# Redesigning a minibinder against a Prevotella lipoprotein

The target is a lipoprotein from Prevotella: MKKLMLFASIILLASCHENLEDRAAREVKEYTEKKCPAAIDEFTIIDSITFDKATKTVHSYFSLRSKADSMGILNDGNARPALIDELKRNTNNRIYKDAGFNFAYTYYSASRKGKVLYETKLTTKDYE

Starting binder: MSIEDLEKELKKAIKEFLNGEGPEEFQKKFSKLIKKFIDSTDNLSDFKKLRALLLKVFDKYDDEDLKIIKYDIFRKFGLIFIFVS

Folding the sequences together gives this model.
Amino acid sequence: MKKLMLFASIILLASCHENLEDRAAREVKEYTEKKCPAAIDEFTIIDSITFDKATKTVHSYFSLRSKADSMGILNDGNARPALIDELKRNTNNRIYKDAGFNFAYTYYSASRKGKVLYETKLTTKDYE
Amino acid sequence: MSIEDLEKELKKAIKEFLNGEGPEEFQKKFSKLIKKFIDSTDNLSDFKKLRALLLKVFDKYDDEDLKIIKYDIFRKFGLIFIFVS
């Protein structure tokens, strides 16, 4: 997350002629193509990030593996509040949060292809 | 591995670090103990107990390097601890 902010600073100089939505679309496409799939912690793989210009939605797609996949941890009711808190604390997305973007999250099972374990969408009303 | 056995091993590892073991070796050893416990349980409530234990053993010490390592450990196992609050 913090590393993405440094890339945004370099690209900001180039993006004087690029609106924020076009920049977001390009950055998530480049990240997905160059960095995904990748493990972001012991149990979580980031598969891709997309941006929908029509809804101004950054959509992150993850896969959970091992015990995080099998134990139903996302069914305990704490996933949405935890994602809201993380988004509020996240400084890497400040320019997008200030612009009122939505942030959607989909968590797949790594062992059961195509199975959605959890999914939510956060708006400005969730993160301030 | 029981939560009591894990507590004993984690406390031992912290004392070895405070007595001069390098931070990289400590973090690897500590993470292996946590993963061994996680792999040995099929009970979601054990993740809540593990989170509480980690807070207990780290928060006993007012040490700057341990605070940094605590943060790194919690990010490494991340979503499990966040989601079972």

All structures and outcomes here, whether gains, losses or no change, are computational predictions, not measurements.

## Helix 2, helix 3 and their connecting loop

The first mutant combines p.Ile38Asp and p.Asp39Gly in the binder's helix 2. Ile38 rests against target Phe43 and Lys67, while Asp39 only grazes target Ser66 and Lys67. The modelled interaction gets much weaker, and the starting design remains the parent sequence. No reliable binding position emerges. Charge probably suits the target's aromatic ring poorly, and glycine may loosen the helix.

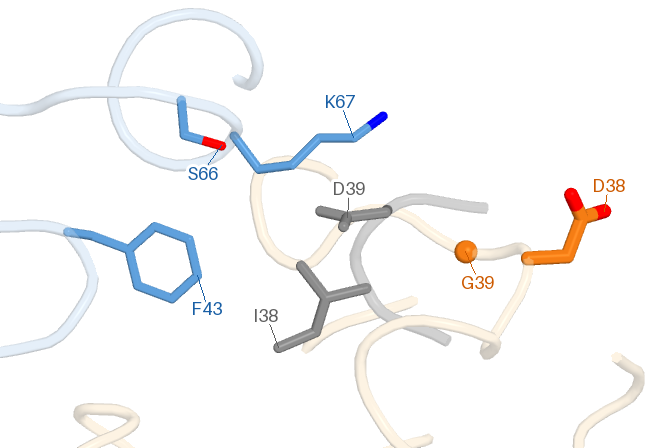
Mutations p.Ile38Asp and p.Asp39Gly, overlaid on the parent's pose near target Phe43, Ser66 and Lys67, with old side chains gray, new ones orange and target residues blue. Throughout, dashed lines are the polar contacts of just the one model drawn; the text follows the consensus of the predictions, so the two can differ.

Next come p.Thr41Ala, p.Leu44Ile and p.Phe47Leu. Loop residue Thr41 makes a backbone hydrogen bond to target Lys67. In helix 3, Leu44 touches target Ile73 and Asp76, and Phe47 touches target Met71 and Ile73. The modelled interaction gets stronger, so all three enter the parent sequence. Ala41 and Ile44 keep their predecessors' contacts, while Leu47 touches only Met71. Aliphatic side chains seem sufficient here, but the contacts do not explain the gain.

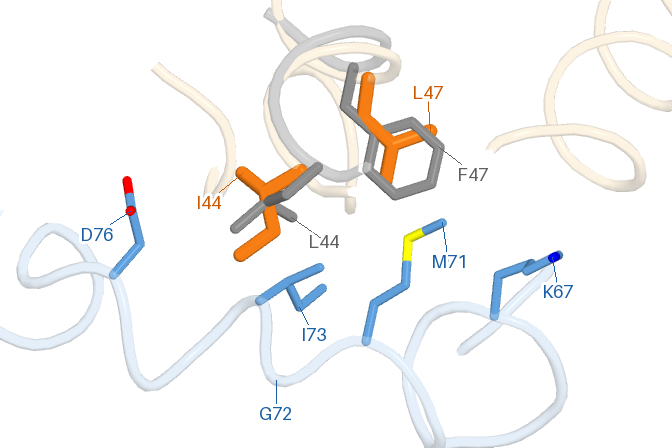
Mutations p.Leu44Ile and p.Phe47Leu beside target Met71, Ile73 and Asp76.

## The binder's body and the interface rim

Mutations p.Ile14Val in helix 1 and p.Phe58Tyr in helix 3 replace residues with no consistent target contact. This pair strengthens the modelled interaction and is carried forward. Neither new residue engages the target, and binder Val84 loses touch with target Ile73. Any benefit may come indirectly, through the binder's own packing.

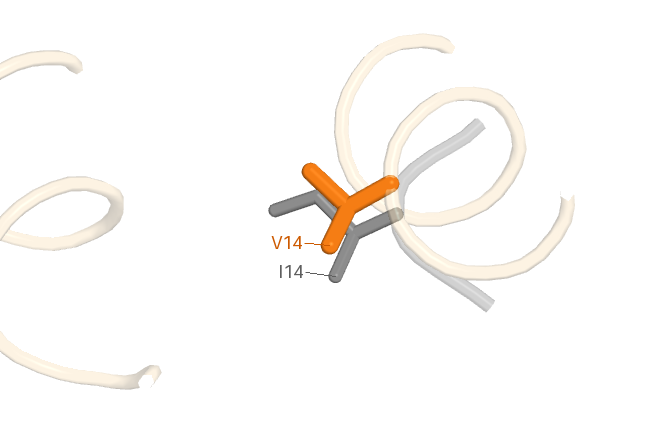
Mutation p.Ile14Val, with no target residue near enough to show.

The next mutant carries p.Asp42Asn and p.Arg75Lys. Loop residue Asp42 brushes target Met71, and Arg75, in helix 4, lies against target Lys3. The modelled interaction is essentially unchanged, and the parent sequence stays. Asn42 still brushes Met71, while Lys75 skims target Ile40 and Asp41. Both swaps are conservative, and position 75 remains positive.

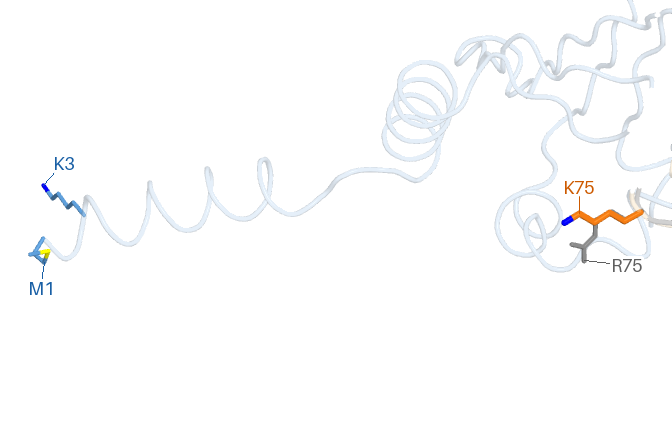
Mutation p.Arg75Lys near target Met1 and Lys3.

With p.Ala41Glu and p.Arg75Glu, acids replace the alanine that bonds to target Lys67 and the arginine beside target Lys3. The result is a far weaker modelled interaction, and both are dropped. Glu41 keeps the backbone bond, and Glu75 grazes the target's N-terminus and Asp41. Binder Ile44 and Leu47 lose contacts, although helix 4 gains some. Added negative charge may be unwelcome near the target's Asp41 and Glu42.

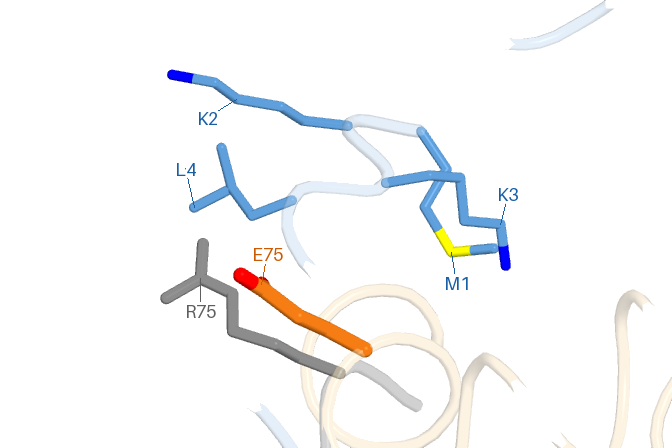
Mutation p.Arg75Glu near target Met1, Lys2, Lys3 and Leu4.

At the binder's C-terminal end, p.Ile82Phe and p.Ser85Asn alter an isoleucine touching target Glu86 and a serine hydrogen-bonded to target Asn78. The modelled interaction holds about level, so neither is adopted. Phe82 spreads across target Ala82, Leu83 and Glu86, while Asn85 touches Asn78 without the hydrogen bond. The extra packing may simply offset the lost bond.

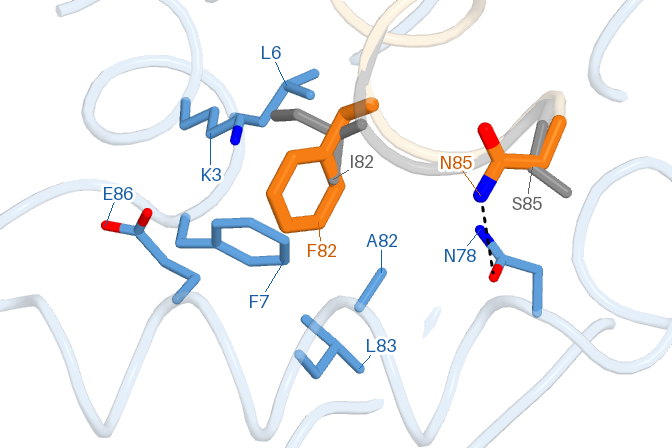
Mutations p.Ile82Phe and p.Ser85Asn beside target Asn78, Ala82, Leu83 and Glu86.

## Around the target's Glu42 and Phe43

Another mutant joins p.Ala41Gly, p.Asp42Asn and p.Phe77Ala. Ala41 bonds to target Lys67, Asp42 brushes target Met71, and Phe77, in helix 4, covers target Glu42 and Phe43. The modelled interaction weakens sharply, and the mutant is set aside. Its placement on the target is uncertain. Since Asn42 was tolerated earlier, the likelier causes are the missing aromatic ring and a floppier loop.

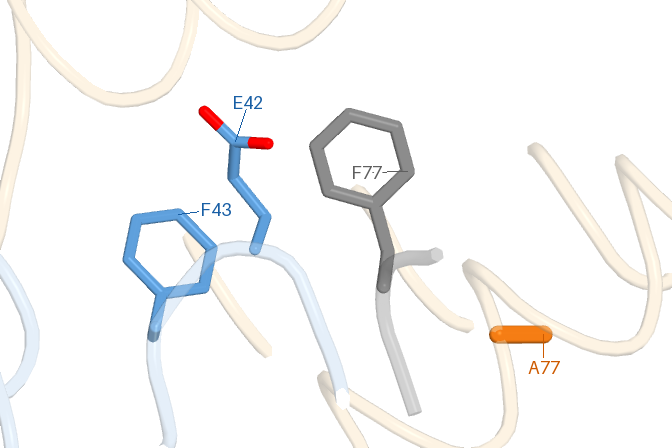
Mutation p.Phe77Ala, overlaid on the parent's pose beside target Glu42 and Phe43.

Helix 4 then receives p.Lys70Arg and p.Lys76Phe. Lys70 has no lasting target contact, whereas Lys76 leans on target Glu42 and shares a backbone-to-backbone hydrogen bond with it. A much weaker modelled interaction leaves the parent sequence in place. Phe76 preserves both contacts and Arg70 makes none, so the cause is unclear. Losing a positive charge beside the acidic target loop may contribute, even though binder Lys35 gains a salt bridge to Glu42.

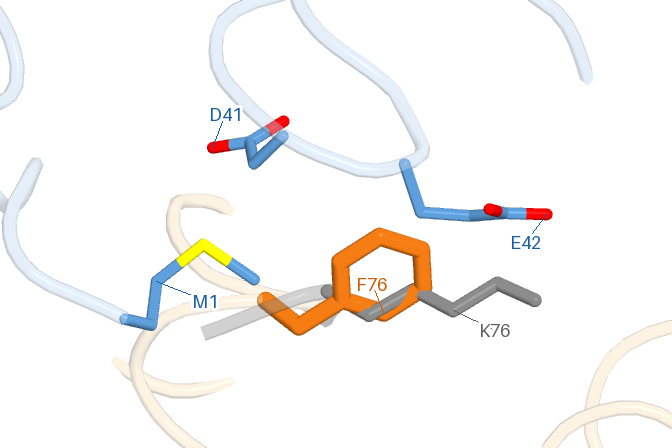
Mutation p.Lys76Phe beside target Asp41 and Glu42.

In p.Lys35Val with p.Ile44Tyr, the outgoing helix 2 lysine touches target Glu42, and the isoleucine touches target Met71 and Ile73. The modelled interaction gets weaker, and neither mutation is kept. Val35 hardly reaches Glu42. Tyr44 retains Ile73 and hydrogen-bonds to target Asn78, but binder Ser85 loses its own bond to Asn78, and binder Lys48 its salt bridge to target Asp76. The larger ring may gain one polar contact at its neighbors' expense.

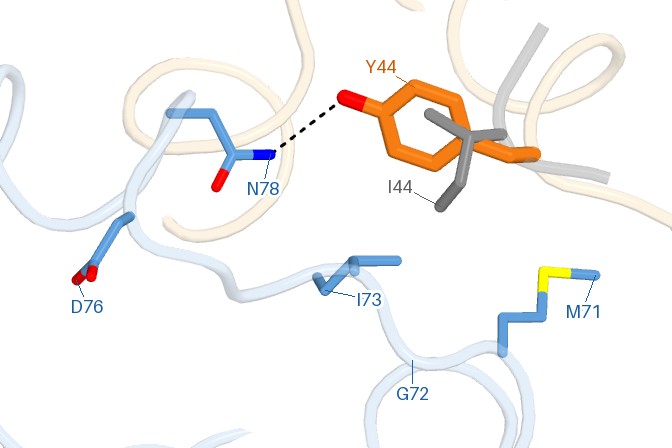
Mutation p.Ile44Tyr near target Met71, Ile73, Asp76 and Asn78.

## Helix 4 and its neighbors

The following mutant pairs p.Leu79Glu with p.Ser85Asn. Leu79, in helix 4, nestles against target Phe43 and Ala68 and makes a backbone hydrogen bond to target Asp41. Ser85 bonds to target Asn78. This time the modelled interaction gets far weaker, and the parent sequence stands. Glu79 keeps the backbone bond and touches target Thr44, but its charge sits close to Asp41. Asn85 scarcely meets Asn78, yet was tolerated before, so repulsion and lost hydrophobic packing at 79 are the main suspects.

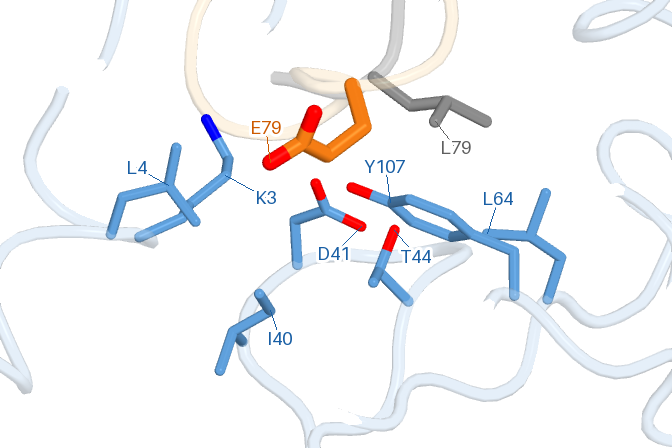
Mutation p.Leu79Glu near target Asp41, Thr44 and Leu64.

Now consider p.Ile38Leu, p.Lys70Gln and p.Phe83Ile. Ile38 touches target Phe43 and Lys67, Lys70 has no regular partner, and Phe83, in helix 4, lies across target Leu74, Ala79, Ala82 and Leu83. Together they greatly weaken the modelled interaction and are discarded. Leu38 keeps only Phe43, Gln70 stays uninvolved, and Ile83 meets target Ile73 and Asn78 instead of the ring's former partners. Isoleucine is probably too short to span that patch, although the change at 38 may also matter.

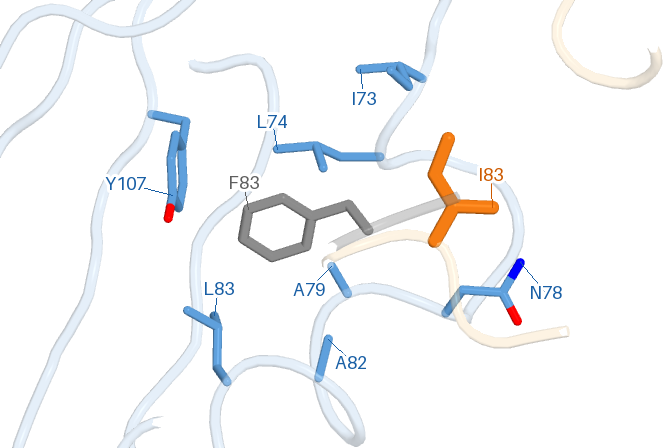
Mutation p.Phe83Ile among target Ile73, Leu74, Asn78, Ala79, Ala82 and Leu83.

The next set is p.Lys48Arg, p.Lys70Ile and p.Leu79Ala. Lys48, in helix 3, forms a salt bridge with target Asp76, and Lys70 makes no steady contact. Leu79 touches target Phe43 and Ala68 and bonds to target Asp41. The modelled interaction gets stronger, making this the parent sequence. Arg48 keeps the bridge, Ile70 stays off the target, and binder Ala79 retains Asp41 and Phe43. Binder Ile80 now reaches Phe43, and binder Phe83 reaches target Ile73 and Tyr107. Helix 4 may settle differently, but these same contacts appeared with Glu79, so they cannot alone explain the gain.

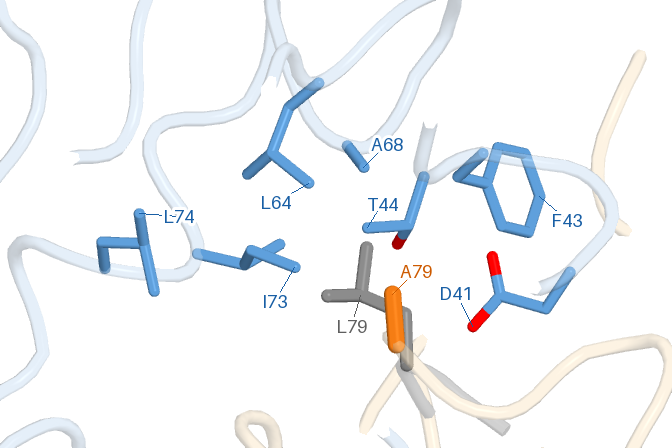
Mutation p.Leu79Ala near target Asp41, Phe43 and Ala68.

Mutations p.Ala41Tyr, p.Ile44Gln and p.Ile82Tyr follow. Ala41 bonds to target Lys67, Ile44 touches target Ile73 and Asp76, and Ile82 touches target Glu86. The modelled interaction becomes much weaker, so none is retained. Tyr41 adds packing on target Lys67 and Met71, Gln44 bonds to the backbone of target Met71 and Gly72, and Tyr82 bonds to target Asp76 and the Ile73 backbone. However, the binder shifts, and its Ile38, Leu47 and Ala79 each lose a contact. The new bonds apparently cannot repay the disturbed packing.

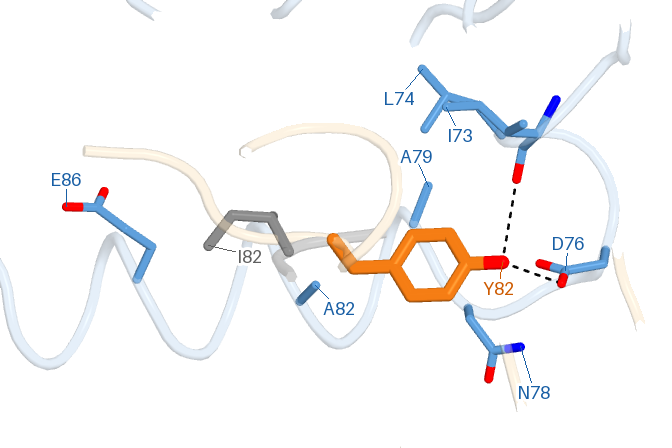
Mutation p.Ile82Tyr near target Ile73, Leu74, Asp76, Asn78 and Ala82.

Another mutant has p.Arg51Lys and p.Ala79Phe. Arg51, in helix 3, has no stable target contact, while binder Ala79 touches target Phe43 and bonds to target Asp41. A stronger modelled interaction brings both into the parent sequence. Lys51 remains unengaged. Phe79 keeps the alanine's contacts and adds target Leu64, Ala68, Ile73 and Leu74. Filling this hydrophobic pocket is the probable benefit, though the ring is never tested alone.

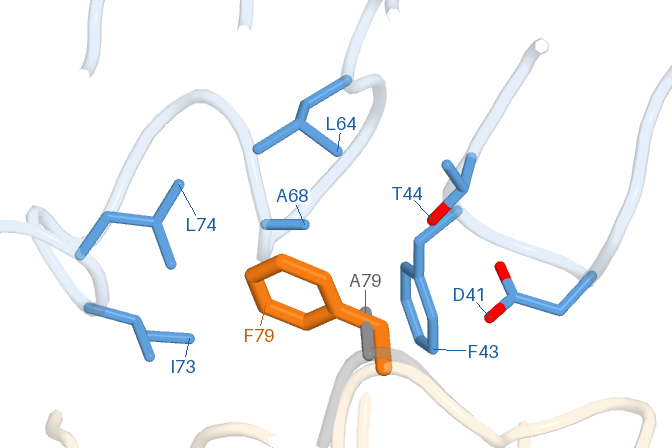
Mutation p.Ala79Phe among target Phe43, Leu64, Ala68, Ile73 and Leu74.

Next are p.Leu47Glu, p.Arg75Ala and p.Val84Ala. Leu47 rests on target Met71, Arg75 skims target Ile40 and Asp41, and Val84, just past helix 4, touches target Ile73 in this parent. The modelled interaction gets far weaker, and the mutant goes no further. No dependable pose is found. Putting an acid against methionine, removing a positive charge and trimming a hydrophobic contact could each contribute.

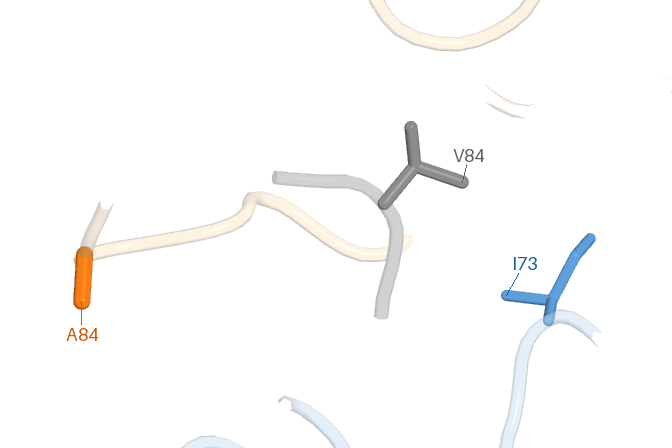
Mutation p.Val84Ala, overlaid on the parent's pose beside target Ile73.

With p.Phe79Ile and p.Ile80Met, the mutations replace the ring in the target's pocket and its neighbor, which touches target Phe43. The modelled interaction weakens greatly, and the parent sequence is kept. Ile79 loses target Ala68 and Leu74, while Met80 extends to target Lys67, Ala68 and Ile73. Binder Lys35 also loses its salt bridge to target Glu42. Since even alanine served at 79, lost bulk is an incomplete explanation. Isoleucine's branched shape or the longer Met80 may fit poorly.

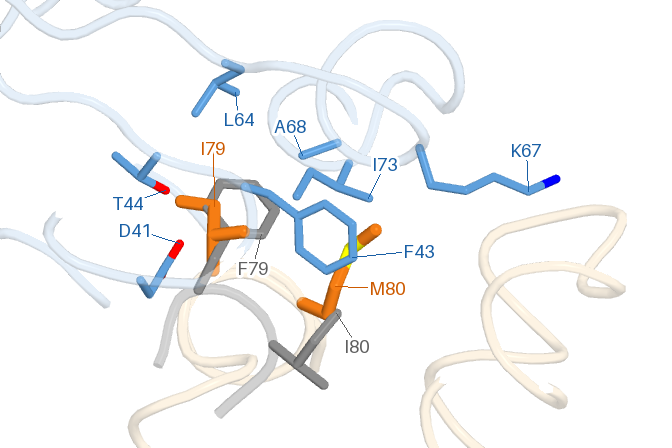
Mutations p.Phe79Ile and p.Ile80Met near target Phe43, Leu64, Lys67, Ala68 and Ile73.

Mutations p.Arg75Gln and p.Phe79Met replace the arginine grazing target Ile40 and Asp41 and the same pocket-filling ring. The modelled interaction gets weaker, and both are left out. Gln75 brushes target Met1, Lys3 and Asp41. Met79 reaches all the ring's partners, but binder Lys35, Ile80 and Phe83 lose their links to target Glu42, Phe43 and Tyr107, respectively. Flexible methionine may hold the helix less firmly, or the lost charge may matter.

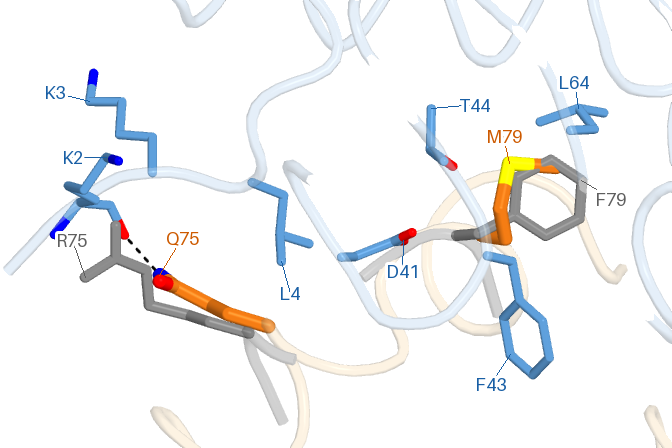
Mutations p.Phe79Met and p.Arg75Gln near target Lys3, Asp41, Phe43 and Leu64.

## The whole interface

The best design is the parent sequence established by p.Arg51Lys and p.Ala79Phe: MSIEDLEKELKKAVKEFLNGEGPEEFQKKFSKLIKKFIDSADNISDLRKLKALLLKVYDKYDDEDLKIIIYDIFRKFGFIFIFVS

Relative to the start, it carries p.Ile14Val, p.Thr41Ala, p.Leu44Ile, p.Phe47Leu, p.Lys48Arg, p.Arg51Lys, p.Phe58Tyr, p.Lys70Ile and p.Leu79Phe. Its modelled interaction is far stronger, and its interface is predicted with confidence.

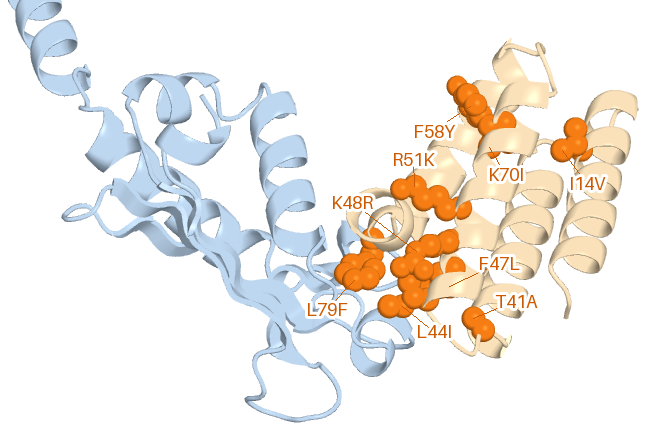
The final complex, with the target pale blue, the binder pale orange and side chains that differ from the start as orange spheres.

Because the mutations came in groups, preferences at single positions are inferences. The predictions favor a hydrophobic face on binder helix 4: Phe77 over target Glu42 and Phe43, Phe79 in the pocket between target Phe43, Leu64, Ala68, Ile73 and Leu74, and Phe83 across target Leu74, Ala79, Ala82, Leu83 and Tyr107. Aliphatic binder residues complete the seal, with Ile38 and Ile80 on target Phe43, Ile44 and Val84 on target Ile73, and Leu47 on target Met71.

At the rim, they favor a small alanine at binder position 41, whose backbone bonds to target Lys67, and positive side chains at 35, 75 and 76 near target Asp41 and Glu42. Binder positions 42, 82 and 85 tolerate some change. The predictions argue against acids at binder positions 38, 41, 47, 75 and 79, against shrinking Phe77 or Phe83, and against polar or bulky replacements that gain hydrogen bonds while disturbing the surrounding contacts.